# Tuning a minibinder against a carboxymuconolactone decarboxylase family protein

Our target is a carboxymuconolactone decarboxylase family protein from Chitiniphilus.

Target sequence: MRRTPTTSFHDAAHDTYQALLATSATLARGVLGPRLIELVNLRISQINGCAYCVDMHARDLLAQGCDWQWVNSVVTWHEVDFYTEAERAALGWAEAVTTLARHGRDDAYAALLPHFDERARAELTFVAAVMNTWNRMAITLESQVARAPELPRPAR

Starting binder: MLTPLEQAKAAFDDVIRNRDDQSDARYVLQAFLDKYGDDDPDLDHEDLEILYYDYRYRYGDLRRR

Predicted starting complex, target first:
């Protein structure tokens, strides 16, 4: 049950919601590409515990053609060798941006340098920050997860 | 006569009404991006992406009865 059941935040603060959508759309058209963006988004959503966003990003990765094991392993990405060095660097940076822990932040940023130029590193940081914002909105305003028991089909 | 953006909205609404899996919306997005080039005057790609993200961040609410 939503805390304010008569109007969702999408409508109650429509102009602000639209501005955040536009920000996400701009990043989607940037240099990172939809696979990397959704990978990072999934990991951030797992850290923050956002059920709506975990479901959404995992399903989108499956629809893009990522296999179930690859998607399911993102929560434990350190323990497997399924991700490229660029993907691992992006995941580590996304975690650093999300937790803001002092230890390891400089190392996480340094790991980006062989794989991402200055524009890509800035866009990745924005992706991570924006996903944290979406997670906060969905969690605190209680976005509902629709039941959809069937797994997405692979991309055509 | 619907504009291309209105057609896209109708296609996303169809996914909500008639599909169990909101990931089919990605295929709708790709079909419109493929049909209309980056500079096509009939469909602004940023408007299309905004519509797609509106669908994604509302999906649970739109499917509630």
């Amino acid at each position: 049950m939503r805390r304010t059941p008569t109007t969702s935040f999408h409508d109650a603060a429509h102009d602000t919601y639209q501005a955040l959508l536009a920000t996400s759309a701009t990043l989607a058209r940037g240099v990172l590409g939809p696979r990397l963006i959704e990978l990072v988004n999934l990991r951030i959503s797992q850290i923050n515990g956002c059920a709506y966003c975990v479901d959404m990003h995992a399903r989108d990765l499956l629809a893009q053609g990522c296999d179930w094991q690859w998607v399911n392993s993102v929560v434990t990405w350190h323990e497997v060798d399924f991700y490229t060095e660029a993907e691992r660097a992006a995941l580590g940076w996304a975690e650093a941006v999300t937790t803001l822990a002092r230890h390891g932040r400089d190392d996480a940023y340094a790991a980006l340098l062989p794989h991402f130029d200055e524009r890509a590193r800035a866009e990745l940081t924005f992706v991570a920050a924006v996903m944290n914002t979406w997670n906060r909105m969905a969690i605190t305003l209680e976005s509902q997860v629709a039941r959809a028991p069937e797994l997405p089909r692979p991309a055509r | 006569m619907l504009t291309p953006l209105e057609q896209a909205k109708a296609a996303f609404d169809d996914v909500i009404r008639n599909r169990d899996d909101q990931s089919d919306a990605r295929y709708v997005l790709q079909a419109f991006l493929d049909k209309y080039g980056d500079d096509d005057p009939d469909l602004d790609h940023e408007d299309l992406e905004i519509l797609y993200y509106d669908y994604r961040y509302r999906y649970g609410d739109l499917r509630r009865r």

Every structure and outcome here comes from a model's prediction, and none from a laboratory measurement.

## D21V/Y53P/R64K

We begin with binder D21, which pairs with target R59, and Y53, which lies against target S24, A25 and A28. R64 has no steady partner.

Computed binding drops sharply, and the binder has no reliable placement. Proline probably disrupts its third helix, though the other substitutions may contribute.

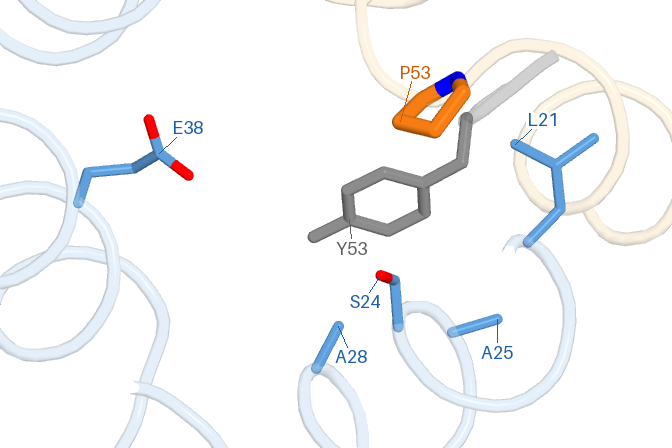
Y53P near target S24, A25 and A28, with the old side chain gray, the new one orange and target residues blue. In every panel, a dashed line is a polar contact in that particular model; the text follows the consensus of the predictions, so the two can differ.

## I50V/Y52N/D54P

Binder I50 touches target L21 and A22, binder Y52 grazes target D60, and binder D54 hydrogen-bonds to target Y17.

The calculation strongly disfavors this design and cannot settle on a pose. Again we can suspect proline, which lacks the backbone NH a helix needs.

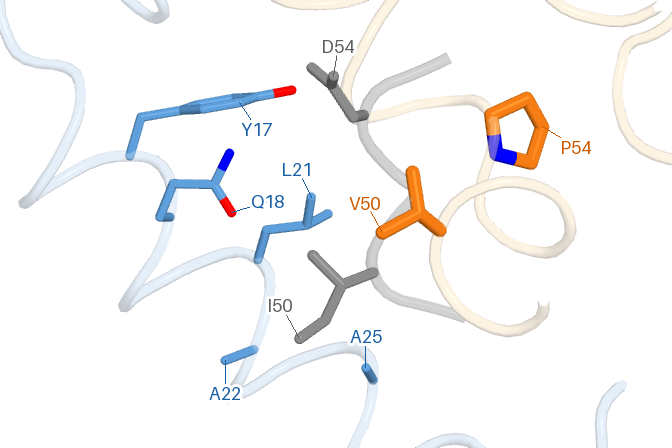
I50V and D54P beside target Y17, L21 and A22.

## Y52I/Y53G/D54I

These neighboring binder residues face target D60, the S24–A28 patch and Y17, respectively.

Computed binding falls far below the incumbent, our best design so far. No dependable pose emerges, plausibly because glycine removes the ring and isoleucine cannot make aspartate's side-chain hydrogen bond.

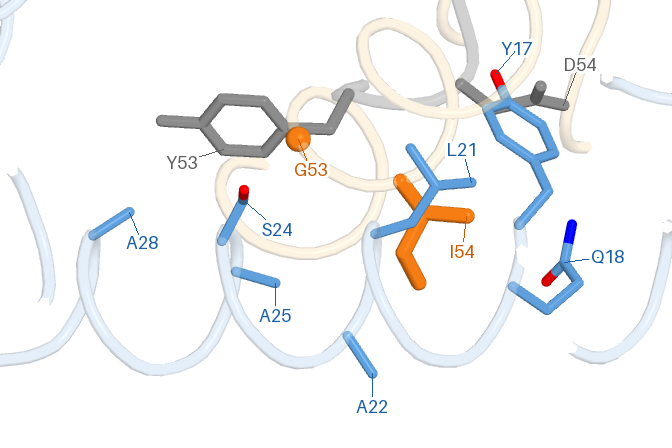
Y53G and D54I, overlaid on the earlier pose, near target Y17, S24 and A25.

## Y53F/R56K

Binder Y53 covers that same patch, while R56 forms salt bridges with target E38 and D60.

Computed binding goes up, and both substitutions carry forward. F53 retains the ring's contacts, and K56 keeps the D60 bridge. Shedding a hydroxyl may suit this alanine-rich surface, but we cannot separate the two effects.

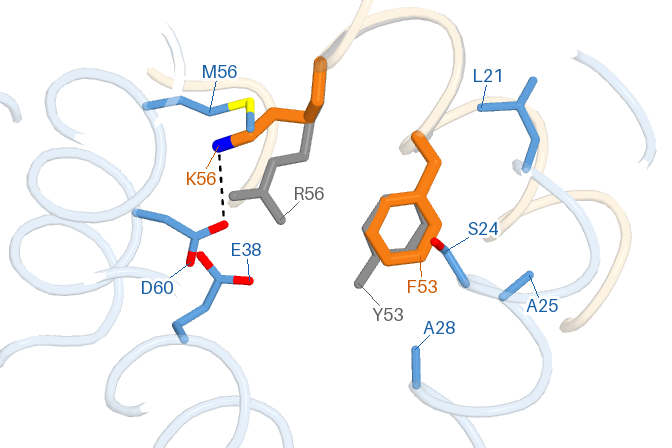
Y53F and R56K with target A25, A28, E38 and D60.

## E49N/F53Y/K56L/R58N

Binder E49 touches target A25 and R29, and F53 covers the patch. K56 and R58 pair with target D60 and D11, respectively.

This design is heavily disfavored by the calculation. Both salt bridges disappear, N49 loses R29, and Y53 loses A28. The damage is probably cumulative.

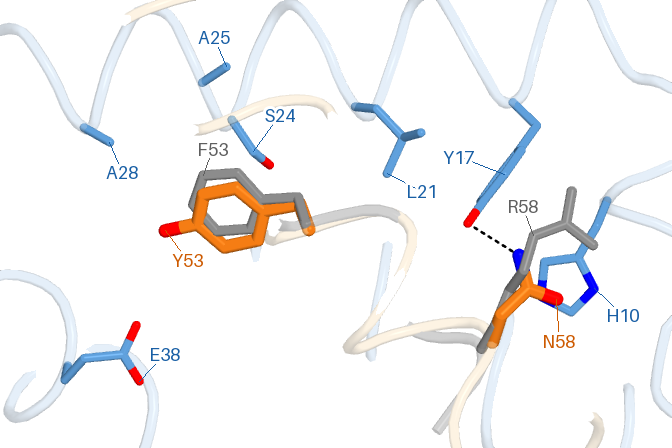
F53Y and R58N near target H10, Y17, A25 and A28.

## R26Y/G37P/E46Q

Binder R26 bridges to target D60, loop residue G37 has no stable contact, and E46 rests against target R29.

The calculation favors the combination, making it the incumbent. Y26 gives up the bridge but stays against target A63 and Q64, and P37 remains off the interface. Q46 adds hydrogen bonds to target T26 and the A22 backbone, a plausible source of the gain.

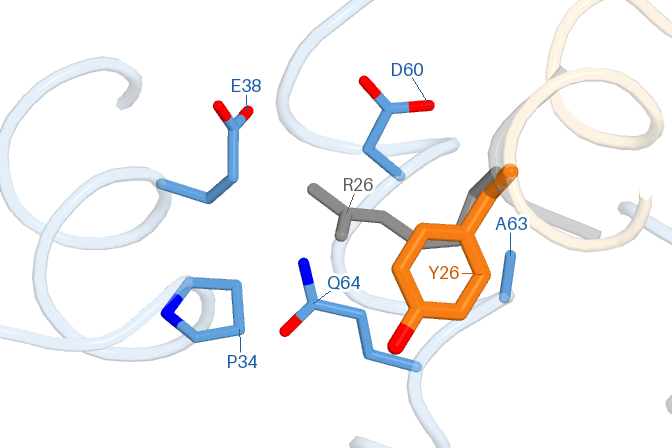
R26Y beside target D60, A63 and Q64.

## Y26R/K56E/D61N

Binder Y26 touches target A63 and Q64, K56 now bridges to E38 and D60, and D61 hydrogen-bonds to the target's Q144 backbone.

Computed binding holds about level, so the incumbent stays. E56 puts a negative charge near target D60, but R26 regains its bridge there, perhaps compensating. N61 meets target R59.

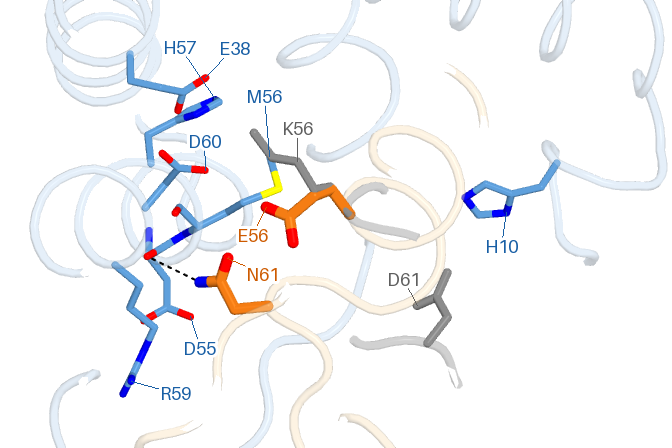
K56E and D61N near target E38, R59 and D60.

## S23D/Y27W/D54E/R63K

Binder S23 touches target R59 and P152, while Y27 spans target A63 and R153–A155. D54 bonds to target Y17, and R63 meets target A146.

Here computed binding goes down. D23 and K63 largely disengage, W27 retains only A155, and E54 loses the Y17 hydrogen bonds. Glutamate's extra length may spoil the geometry even though the charge is preserved.

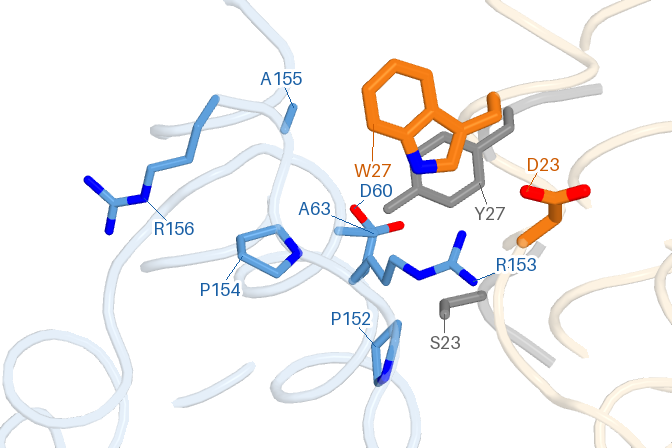
Y27W and S23D near target A63, P152 and A155.

## Q46N/I50A/D54A/K56E

Along the binder's third helix, Q46 bonds to target A22 and T26, I50 touches L21, D54 bonds to Y17, and K56 pairs with E38 and D60.

We see a steep fall in computed binding and no trustworthy pose. Shortening several side chains while reversing a charge probably removes too much support.

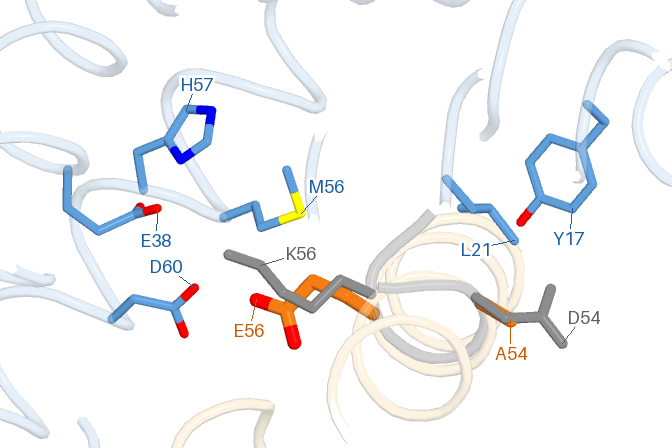
K56E and D54A, overlaid on the earlier pose, near target Y17, E38 and D60.

## Y26T/Y27K/Y57I/R64T

Binder Y26 and Y27 flank target A63, Y57 lies against target M56 and W134, and R64 touches target Q144.

The calculation disfavors this set. T26 and K27 reach only target A155, and T64 disengages. I57 keeps W134 and picks up Y17 but loses M56. Removing so much aromatic surface is a likely cost.

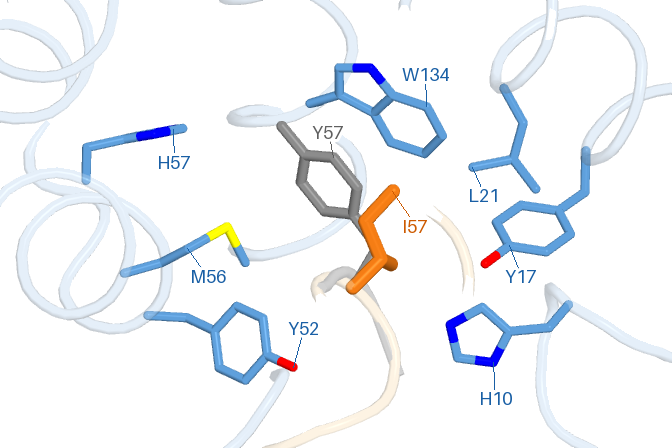
Y57I among target Y17, M56 and W134.

## D21Q/Q22I/D38E/E49Y

Binder D21 pairs with target R59, Q22 touches target M56, D38 has no lasting partner, and E49 meets target A25 and R29.

Computed binding rises, giving us a new incumbent. Q21 hydrogen-bonds to target R59 and the E150 backbone, and I22 nestles against target Y52, M56 and R59. E38 bridges to target R29, while Y49 adds target A28. Broader nonpolar contact and the new polar links could both help.

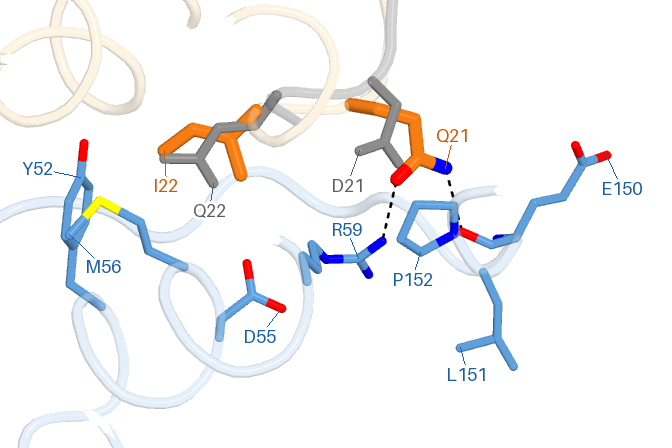
D21Q and Q22I near target Y52, M56, R59 and E150.

## I50V/Y52F/R64Q

Binder I50 contacts target L21 and A22, binder Y52 brushes target D60, and R64 leans on target Q144.

This time computed binding declines. V50 no longer reaches L21, F52 has no steady partner, and Q64 only skims target A146. Binder Q21 also loses its hydrogen bonds, so the cost may be spread across the interface.

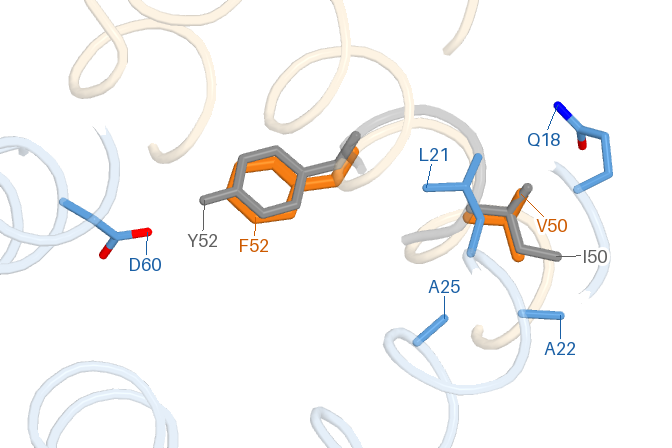
I50V and Y52F near target L21, A22 and D60.

## F53R/R64Q

Binder F53 sits over target S24, A25 and A28, and R64 over target Q144.

The pair is disfavored by the calculation. R53 keeps only S24, and Q64 makes just glancing contact. A charged, flexible chain seems a poor cover for alanines, although R64Q may share the blame.

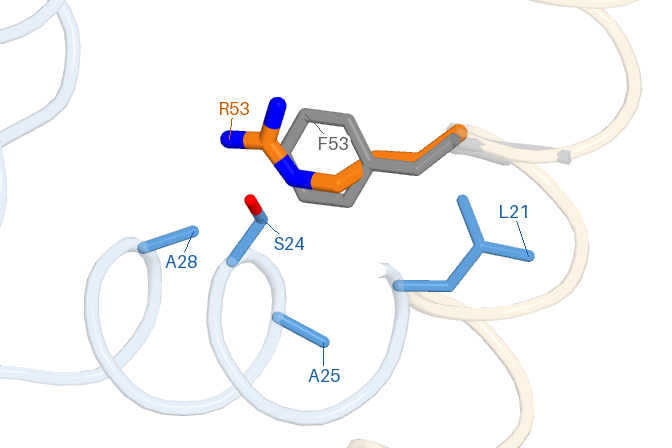
F53R beside target S24, A25 and A28.

## Q46M/K56R/Y59V

Binder Q46 hydrogen-bonds to target A22, T26 and R29, K56 pairs with target D60, and Y59 makes a backbone hydrogen bond with target Y52.

Down goes computed binding. M46 keeps its neighbors but loses the hydrogen bonds, and V59 loses its bond too. These losses apparently outweigh the bridge R56 adds to target E38.

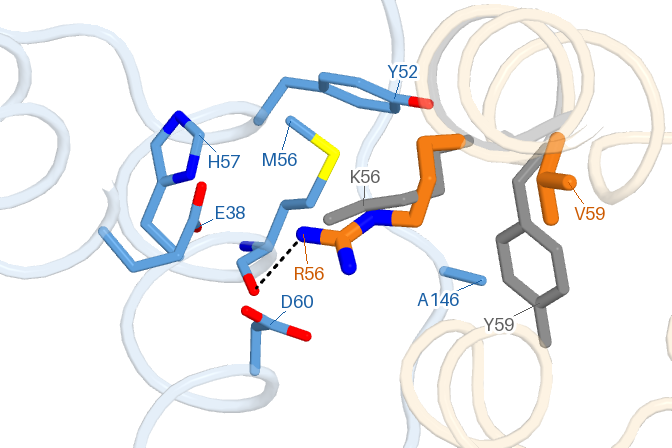
K56R and Y59V near target E38, Y52 and D60.

## Y27R/Y49F/I50E/Y57F

Binder Y27 spans target A63 and R153–A155, Y49 covers A25, A28 and R29, I50 touches L21 and A22, and Y57 meets M56 and W134.

The calculation sees little difference, and we keep the incumbent. R27 retains only A155 and E50 only A22, while F49 preserves its contacts. F57 adds target Y17 and L21, and binder D34 gains a bridge to target R156, possibly offsetting the losses.

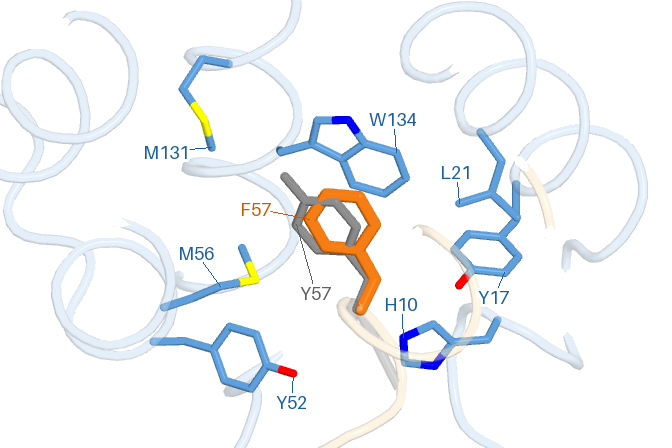
Y57F among target Y17, L21, M56 and W134.

## I22V/R64H

Binder I22 contacts target Y52, M56 and R59, and R64 touches target Q144.

Computed binding is essentially unchanged, and the incumbent stands. V22 keeps only M56, H64 still meets Q144, and binder D61 gains a hydrogen bond to that residue's backbone. Both positions seem to allow some variation.

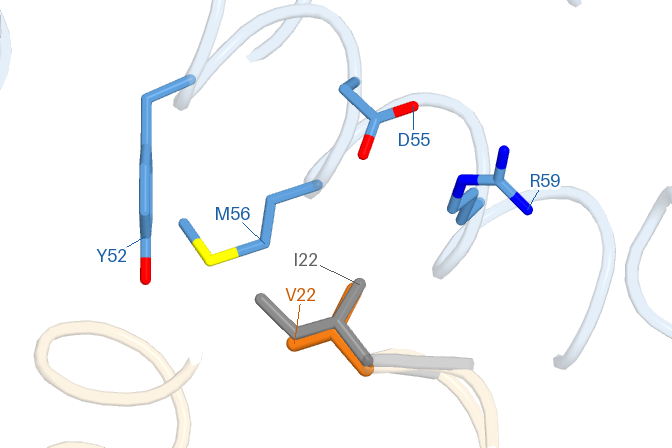
I22V near target Y52, M56 and R59.

## D21Q/Q22I/R26Y/G37P/D38E/E46Q/E49Y/Y53F/R56K

Our best design overall combines these substitutions. Its computed binding is far above the starting design's, and its interface is confidently predicted.

Final binder: MLTPLEQAKAAFDDVIRNRDQISDAYYVLQAFLDKYPEDDPDLDHQDLYILYFDYKYRYGDLRRR

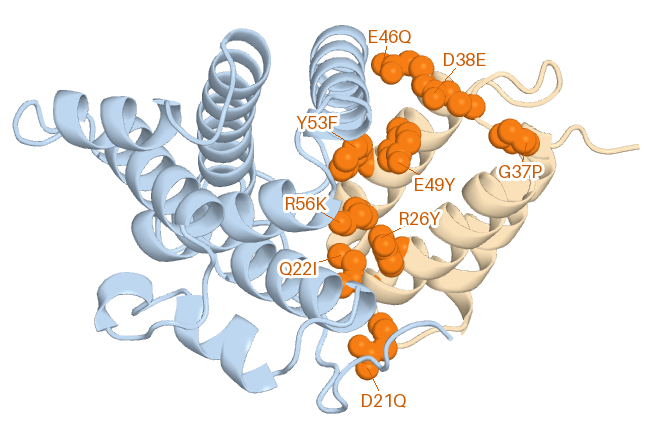
The final complex, with the target pale blue, the binder pale orange and side chains that differ from the start as orange spheres.

So what does this target want? Because substitutions came in groups, each preference is an inference.

The predictions place the binder's third helix at the center of the interface. They favor aromatic rings at binder 49 and 53, over target A25 and A28, and at 57, against target M56 and W134. Around those rings they favor specific polar partners: Q46 for target A22 and T26, D54 for target Y17, and R58 for target D11. Lysine at 56 suits target D60, though glutamate passes in a design that also restores R26. Isoleucine at 50 reaches target L21, but that contact can apparently be traded for others.

Beyond this helix, the favored design puts Q21 by target R59, a branched nonpolar residue at 22 against target M56, and E38 opposite target R29. Tyrosines at 26 and 27 cover target A63, though each gives way to arginine in a design that holds level.

The predictions advise against proline or glycine at binder 53, proline at 54, and stripping several contacting side chains at once. Every design that replaces D54 is disfavored, even with glutamate, so on these calculations we should match a side chain's reach as well as its charge.